# Refining a minibinder against a DUF4440 domain-containing protein

Target, a DUF4440 domain-containing protein from Epilithonimonas: MKMLQVFLMFCFVLGLSQHSRTEKNLLFQVSKLDSLMEENDSKILDLFSDDVSFGHSNGWVQNYADFKKDFESGKVKYESVKQTELKEFKTKNKFAIIRRIIAVKGFYNKEIFDMKLSVLEFWIRQKGKWKLWSRQAVSSKI

Starting minibinder, 64 residues: DRPITVADALGVIEFYDTVTERMSDRQRRRARRVYRRLLDGADGELPVEDIVRFKREIRRIARS

This is the structural model for those sequences.
Amino acid sequence: MKMLQVFLMFCFVLGLSQHSRTEKNLLFQVSKLDSLMEENDSKILDLFSDDVSFGHSNGWVQNYADFKKDFESGKVKYESVKQTELKEFKTKNKFAIIRRIIAVKGFYNKEIFDMKLSVLEFWIRQKGKWKLWSRQAVSSKI
Amino acid sequence: DRPITVADALGVIEFYDTVTERMSDRQRRRARRVYRRLLDGADGELPVEDIVRFKREIRRIARS
């Protein structure tokens, strides 16, 4: 095999390994998001980009400060956050798209919620870390 | 020991969600601590043996 062909094959294998590592890291960060939310752990804010938009099924959109305020004050309190289906995930450069179904239970302003959400999430890699950049939820019929 | 594949990572996440669904609150708190350690140690280079130990620990919690 010519030296150029060996070099190109080596670069291709390294590219596949890096891509796979990036995808695995994303999947674990997404699972960590749900785990931290379910525990009402303020470390969840470390997974958010500073300019995150967190869209709720009623069309309300929280920025970082809005989410932080409600989450840390306990105005929102999750009891269960469970992914029931991963519909799509894909990465391109520093961006990722995830579509998934989650079941969420908890309280907002002392009112119970228990719903299934279809969410679209945009994640962005910043300084080697995947951060939630935008999320929009809608009520899931199933 | 080799790094897990993307399919292995999806399987770990699905395994965790499935097994913890029927756990008591006490069991789930214990399982979350184990899972958090796995997730915090993962940098995309998680060895297969770490997954095997993880699954064994989660199953042990489910039986407690």

The site lay mainly along a helical stretch of the target, from S20 to E39. Its middle offered the hydrophobic side chains L27 and F28, with basic R21 and K24 toward one end and acidic E38, E39 and nearby D41 toward the other. Strand residues such as K82, L86 and F89 bordered it. The binder met this surface with its first two helices and adjoining loops.

Every structure and binding outcome described here was computed, and none was measured. Each candidate made one swap in the template, the best design up to that point.

## 1. V6L

As for V6L, the binder ended up with worse predicted binding. In binder helix 1, valine had rested against target S20, whereas leucine reached target E23, K24 and L27. Binder A9 also met target K24, and binder T20 gained a hydrogen bond to target K82. These added contacts did not explain the decline, and valine stayed.

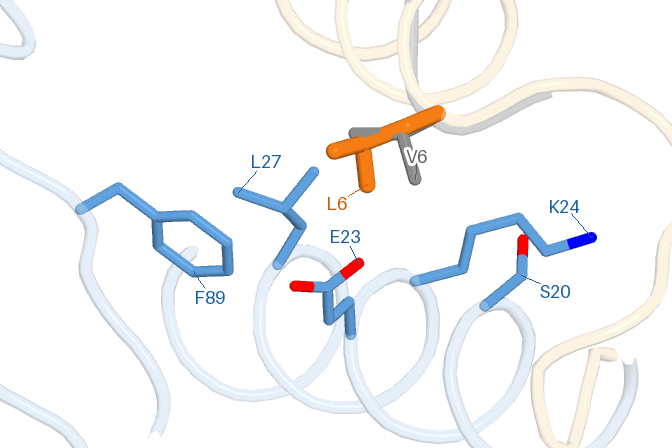
V6L, with the old side chain in gray, the new one in orange, and target S20, E23, K24, L27 and F89 in blue. Here and below, any dashes link polar atoms that lie close in one sampled model; some don't hold up in repeat predictions, and the text doesn't count them.

## 2. A42G

A42G on the binder left predicted binding about level with the template. Removing this helix 2 methyl group ended its contact with target F28. Binder I4 also lost F28, while binder V6 shifted from target S20 to F89 and binder A9 met target K24. Gains may have offset losses, and the swap was not kept.

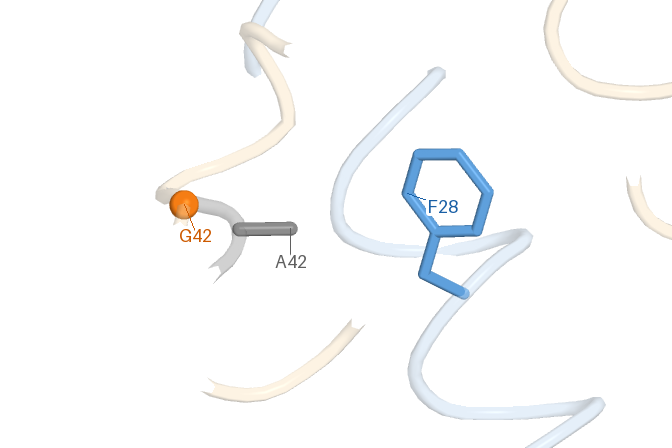
A42G beside target F28.

## 3. R36E

Relative to the template, R36E was predicted to disfavor complex formation. The helix 2 arginine had lain against target L36 and formed salt bridges with target E39 and D41. Glutamate could not be placed reliably, but a negative charge would plausibly be repelled by those acids. Arginine stayed.

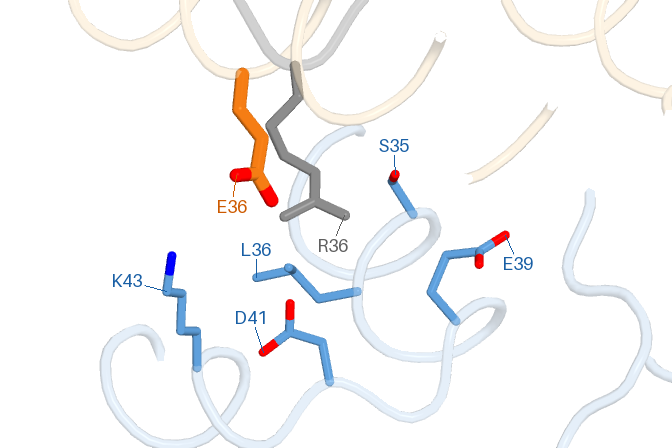
R36E with target S35, L36, E39, D41 and K43.

## 4. V52E

Following V52E, computed binding was essentially unaltered. Neither side chain made lasting contact with the target from this helix 3 position, so the new charge probably had little to act on. The swap was not adopted.

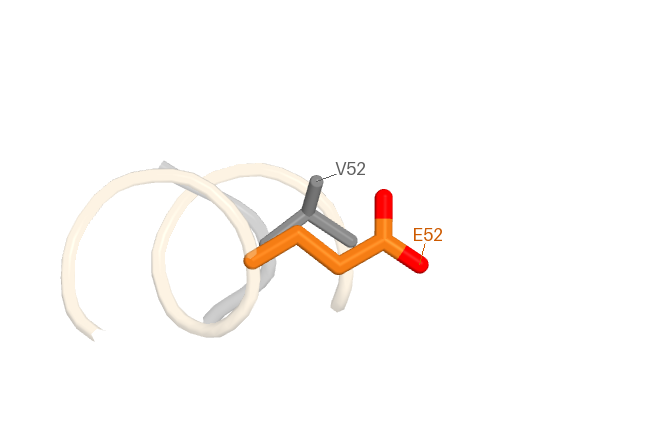
V52E, with no target residue near enough to draw.

## 5. I13L

With I13L, the binder ended up binding worse in the prediction. Both isomers touched target L27, F28 and S31 from helix 1, and binder L39 even gained contact with S31. The contacts left the result unexplained, although isoleucine, branched nearer the backbone, may have fitted more snugly. The template kept I13.

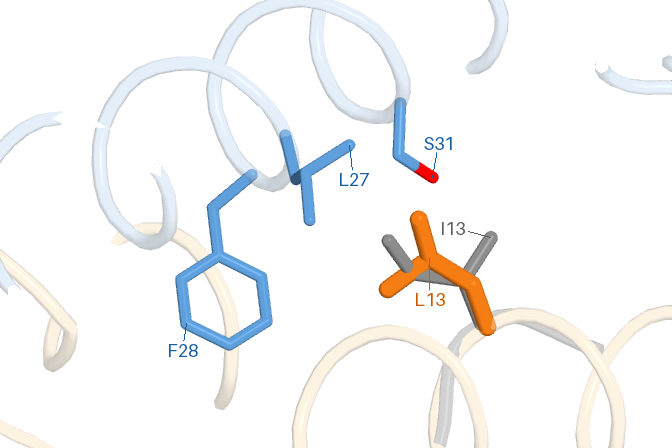
I13L with target L27, F28 and S31.

## 6. I4Y

I4Y on the binder brought predicted binding down. This loop position kept its backbone hydrogen bond to target K24 and its contact with target F28, while both the tyrosine and binder A9 now leaned on K24. No lost contact accounted for the drop, though the bulkier ring may have fitted awkwardly. The candidate was set aside.

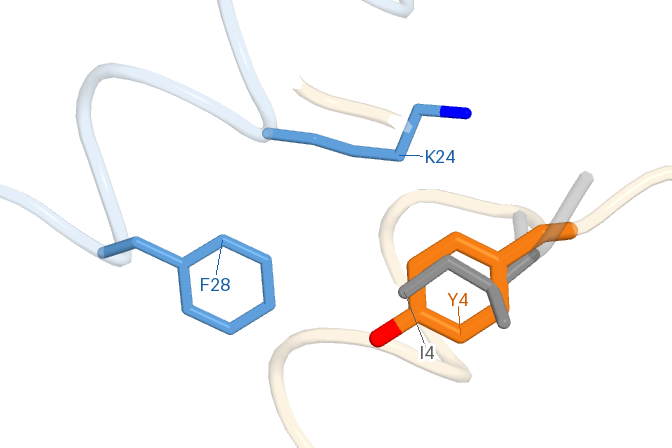
I4Y beside target K24 and F28.

## 7. L10V

Relative to the template, L10V seemed to leave modelled complex formation unaffected. The shorter helix 1 side chain traded target L27 for target L86. One hydrophobic contact may have compensated for the other, and leucine was retained.

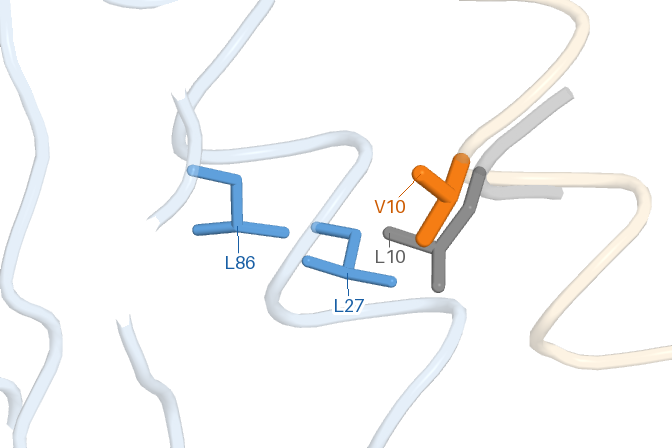
L10V with target L27 and L86.

## 8. L39W

Following L39W, predicted binding was reduced. Leucine in helix 2 had nestled against target F28 and K32, whereas the placement of tryptophan was uncertain. Its large indole ring may not have fitted that space, and the swap was dropped.

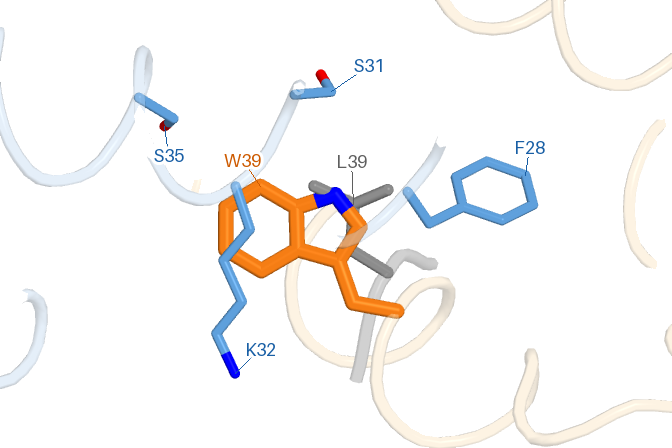
L39W with target F28, S31, K32 and S35.

## 9. L39V

As for L39V, the binder ended up with weaker computed binding. Valine still touched target F28 but no longer reached K32. Binder R32 lost its packing against target E38, as did binder A42 against F28, although binder D43 gained a hydrogen bond to target N25. With both a larger and a smaller residue faring worse, leucine appeared well sized for the gap, and it stayed.

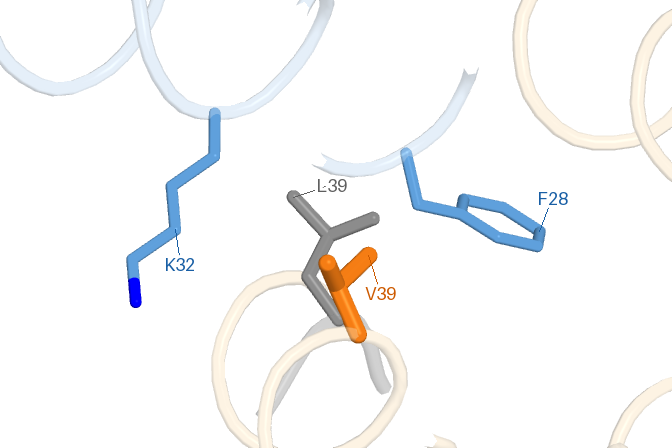
L39V beside target F28 and K32.

## 10. G44R

G44R on the binder sent predicted binding far above the template's. The loop glycine's backbone hydrogen bond to target K24 disappeared, and arginine only grazed target R21. Elsewhere, binder V12 came against target F28.

The arginine's own contacts did not explain so large a gain. Replacing a flexible glycine may have reshaped the loop and changed how the binder sat over F28. This candidate became the template.

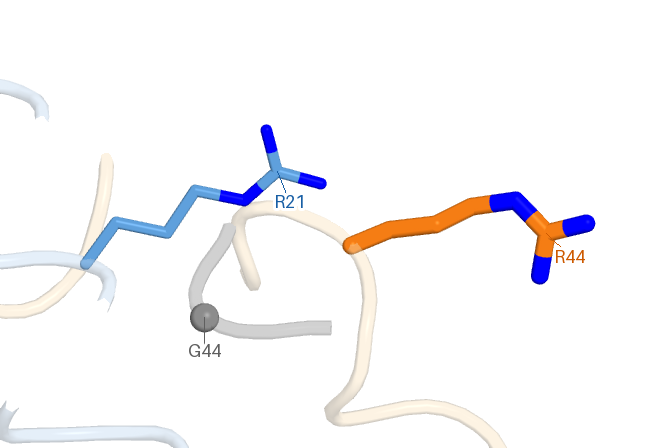
G44R near target R21, with the old binder superimposed on the new pose.

## 11. R36T

Relative to the new template, R36T was predicted to disfavor complex formation strongly. Arginine had touched target L36 and paired with target D41, while the short, neutral threonine held no lasting contact. Together with R36E, this suggested that the position needed reach, positive charge or both. R36 remained.

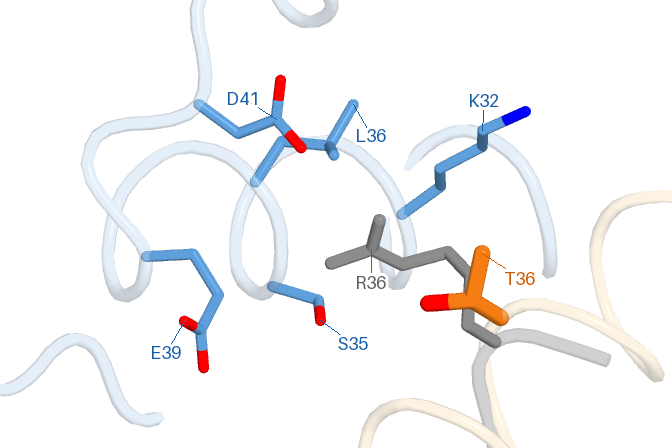
R36T with target K32, S35, L36, E39 and D41.

## 12. E14R

Following E14R, modelled binding was enhanced. Neither residue engaged the target consistently from this helix 1 position, so direct contacts offered no explanation. The charge reversal may have acted through longer-range electrostatics or within the binder itself. E14R joined G44R in the template.

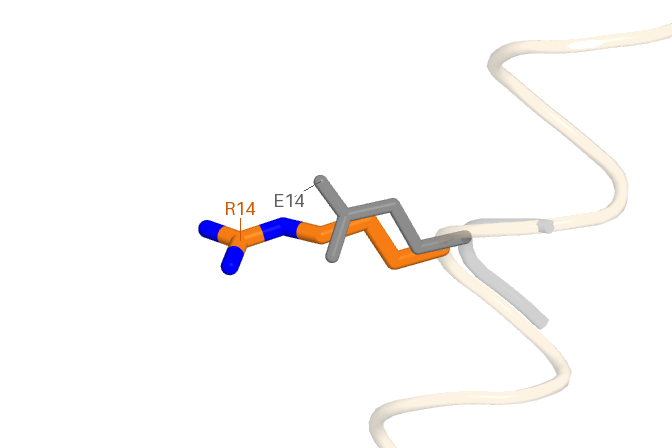
E14R, with no target residue close enough to show.

## 13. L38F

With L38F, the binder ended up with far worse predicted binding. Leucine in helix 2 had had no stable target partner, whereas phenylalanine reached target F28. However, binder L46 lost its own contact with F28, and binder I4 lost its backbone hydrogen bond to target K24. The new ring may have crowded out these loop residues, and it was not kept.

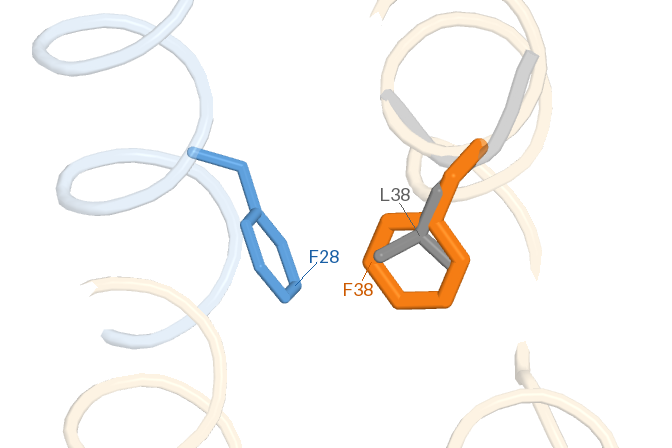
L38F beside target F28.

## 14. R56A

R56A on the binder left computed binding roughly flat against the template. Neither arginine nor alanine held on to the target, which suggested, as at position 52, that this part of helix 3 lay outside the interface. The template was unchanged.

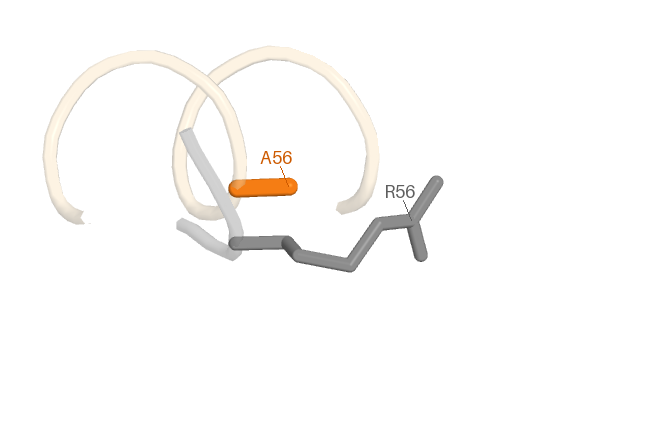
R56A, with no target residue within drawing range.

## 15. A42G

Relative to the template, now carrying E14R/G44R, A42G seemed to disfavor modelled complex formation. Alanine's packing against target F28 gave way to glancing contact with target N25 and F28. Binder I4 also lost F28, and binder I13 lost target S31.

The same swap had been about neutral in candidate 2, perhaps because contacts gained elsewhere compensated there. A result on one template need not carry over to another. Alanine stayed.

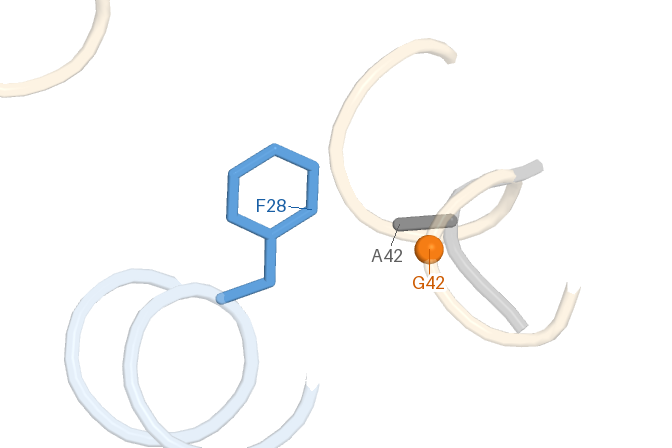
A42G next to target F28.

## 16. T20S

Following T20S, predicted binding was about the same. In this template, the helix 1 threonine formed a hydrogen bond with target K82, which serine did not maintain despite also having a hydroxyl. That bond probably contributed little, and the swap was not carried forward.

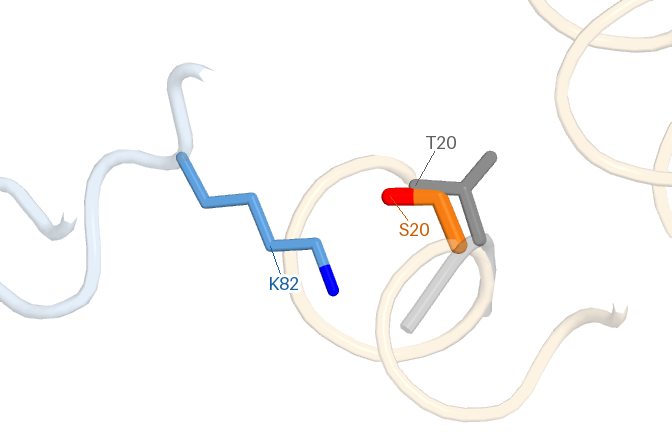
T20S near target K82.

## 17. D17E

As for D17E, the binder ended up with better predicted binding. At this helix 1 position, a backbone hydrogen bond with target K82 gave way to packing against that lysine. Glutamate's extra methylene may have improved the fit enough to outweigh its closeness to target D34, another negative charge. The swap was kept.

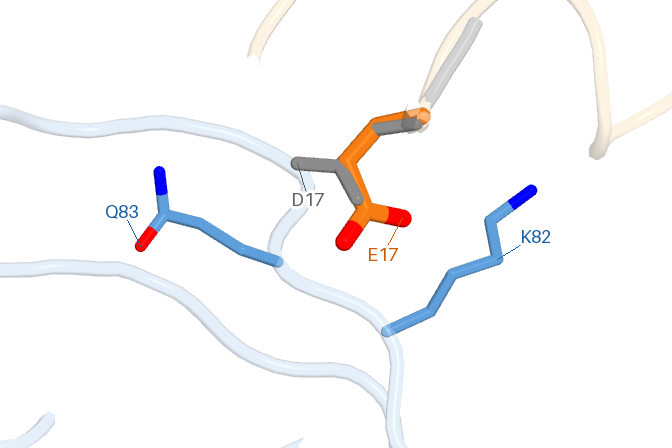
D17E with target K82 and Q83.

## The resulting design

The best design overall carried E14R/D17E/G44R. It was predicted to bind far better than the starting minibinder, and its interface was modelled with confidence.

Final sequence: DRPITVADALGVIRFYETVTERMSDRQRRRARRVYRRLLDGADRELPVEDIVRFKREIRRIARS

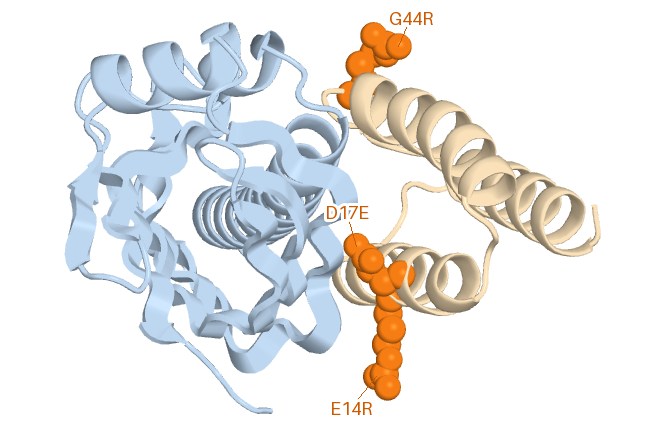
The whole final complex, with the target in pale blue, the binder in pale orange and the side chains changed by E14R/D17E/G44R as orange spheres.

## What this target wants from a binder

The predictions favored closely fitted aliphatic side chains around target L27 and F28, supplied by binder I4, A9, L10, V12, I13, L39, A42 and L46. Isoleucine was preferred to leucine at binder position 13, leucine to valine at 39, and valine to leucine at nearby 6, whereas position 10 accepted either leucine or valine. Alanine was safer than glycine at 42. Aromatic swaps at 4, 38 and 39 all lowered predicted binding.

Around that core, the modelled interface relied on complementary polar groups. Binder R28 and R32 paired with target E38, binder D40 with target K32, binder D43 with target K129, and binder E45 with target R21 and K24, while binder Y35 hydrogen-bonded to target S31. Of these charged and polar positions, none was varied. The tested case was binder R36, facing target D41, where the predictions favored the long, basic side chain over an acidic or short one.

The predicted gains came from outside the hydrophobic core: above all arginine in place of glycine at binder position 44, along with arginine at 14 and glutamate at 17. Direct contacts explained these only partly, if at all, and the helix 3 swaps made little difference. Overall, the predictions favored preserving the fit around target F28, avoiding extra bulk there, and varying the positions at its margins.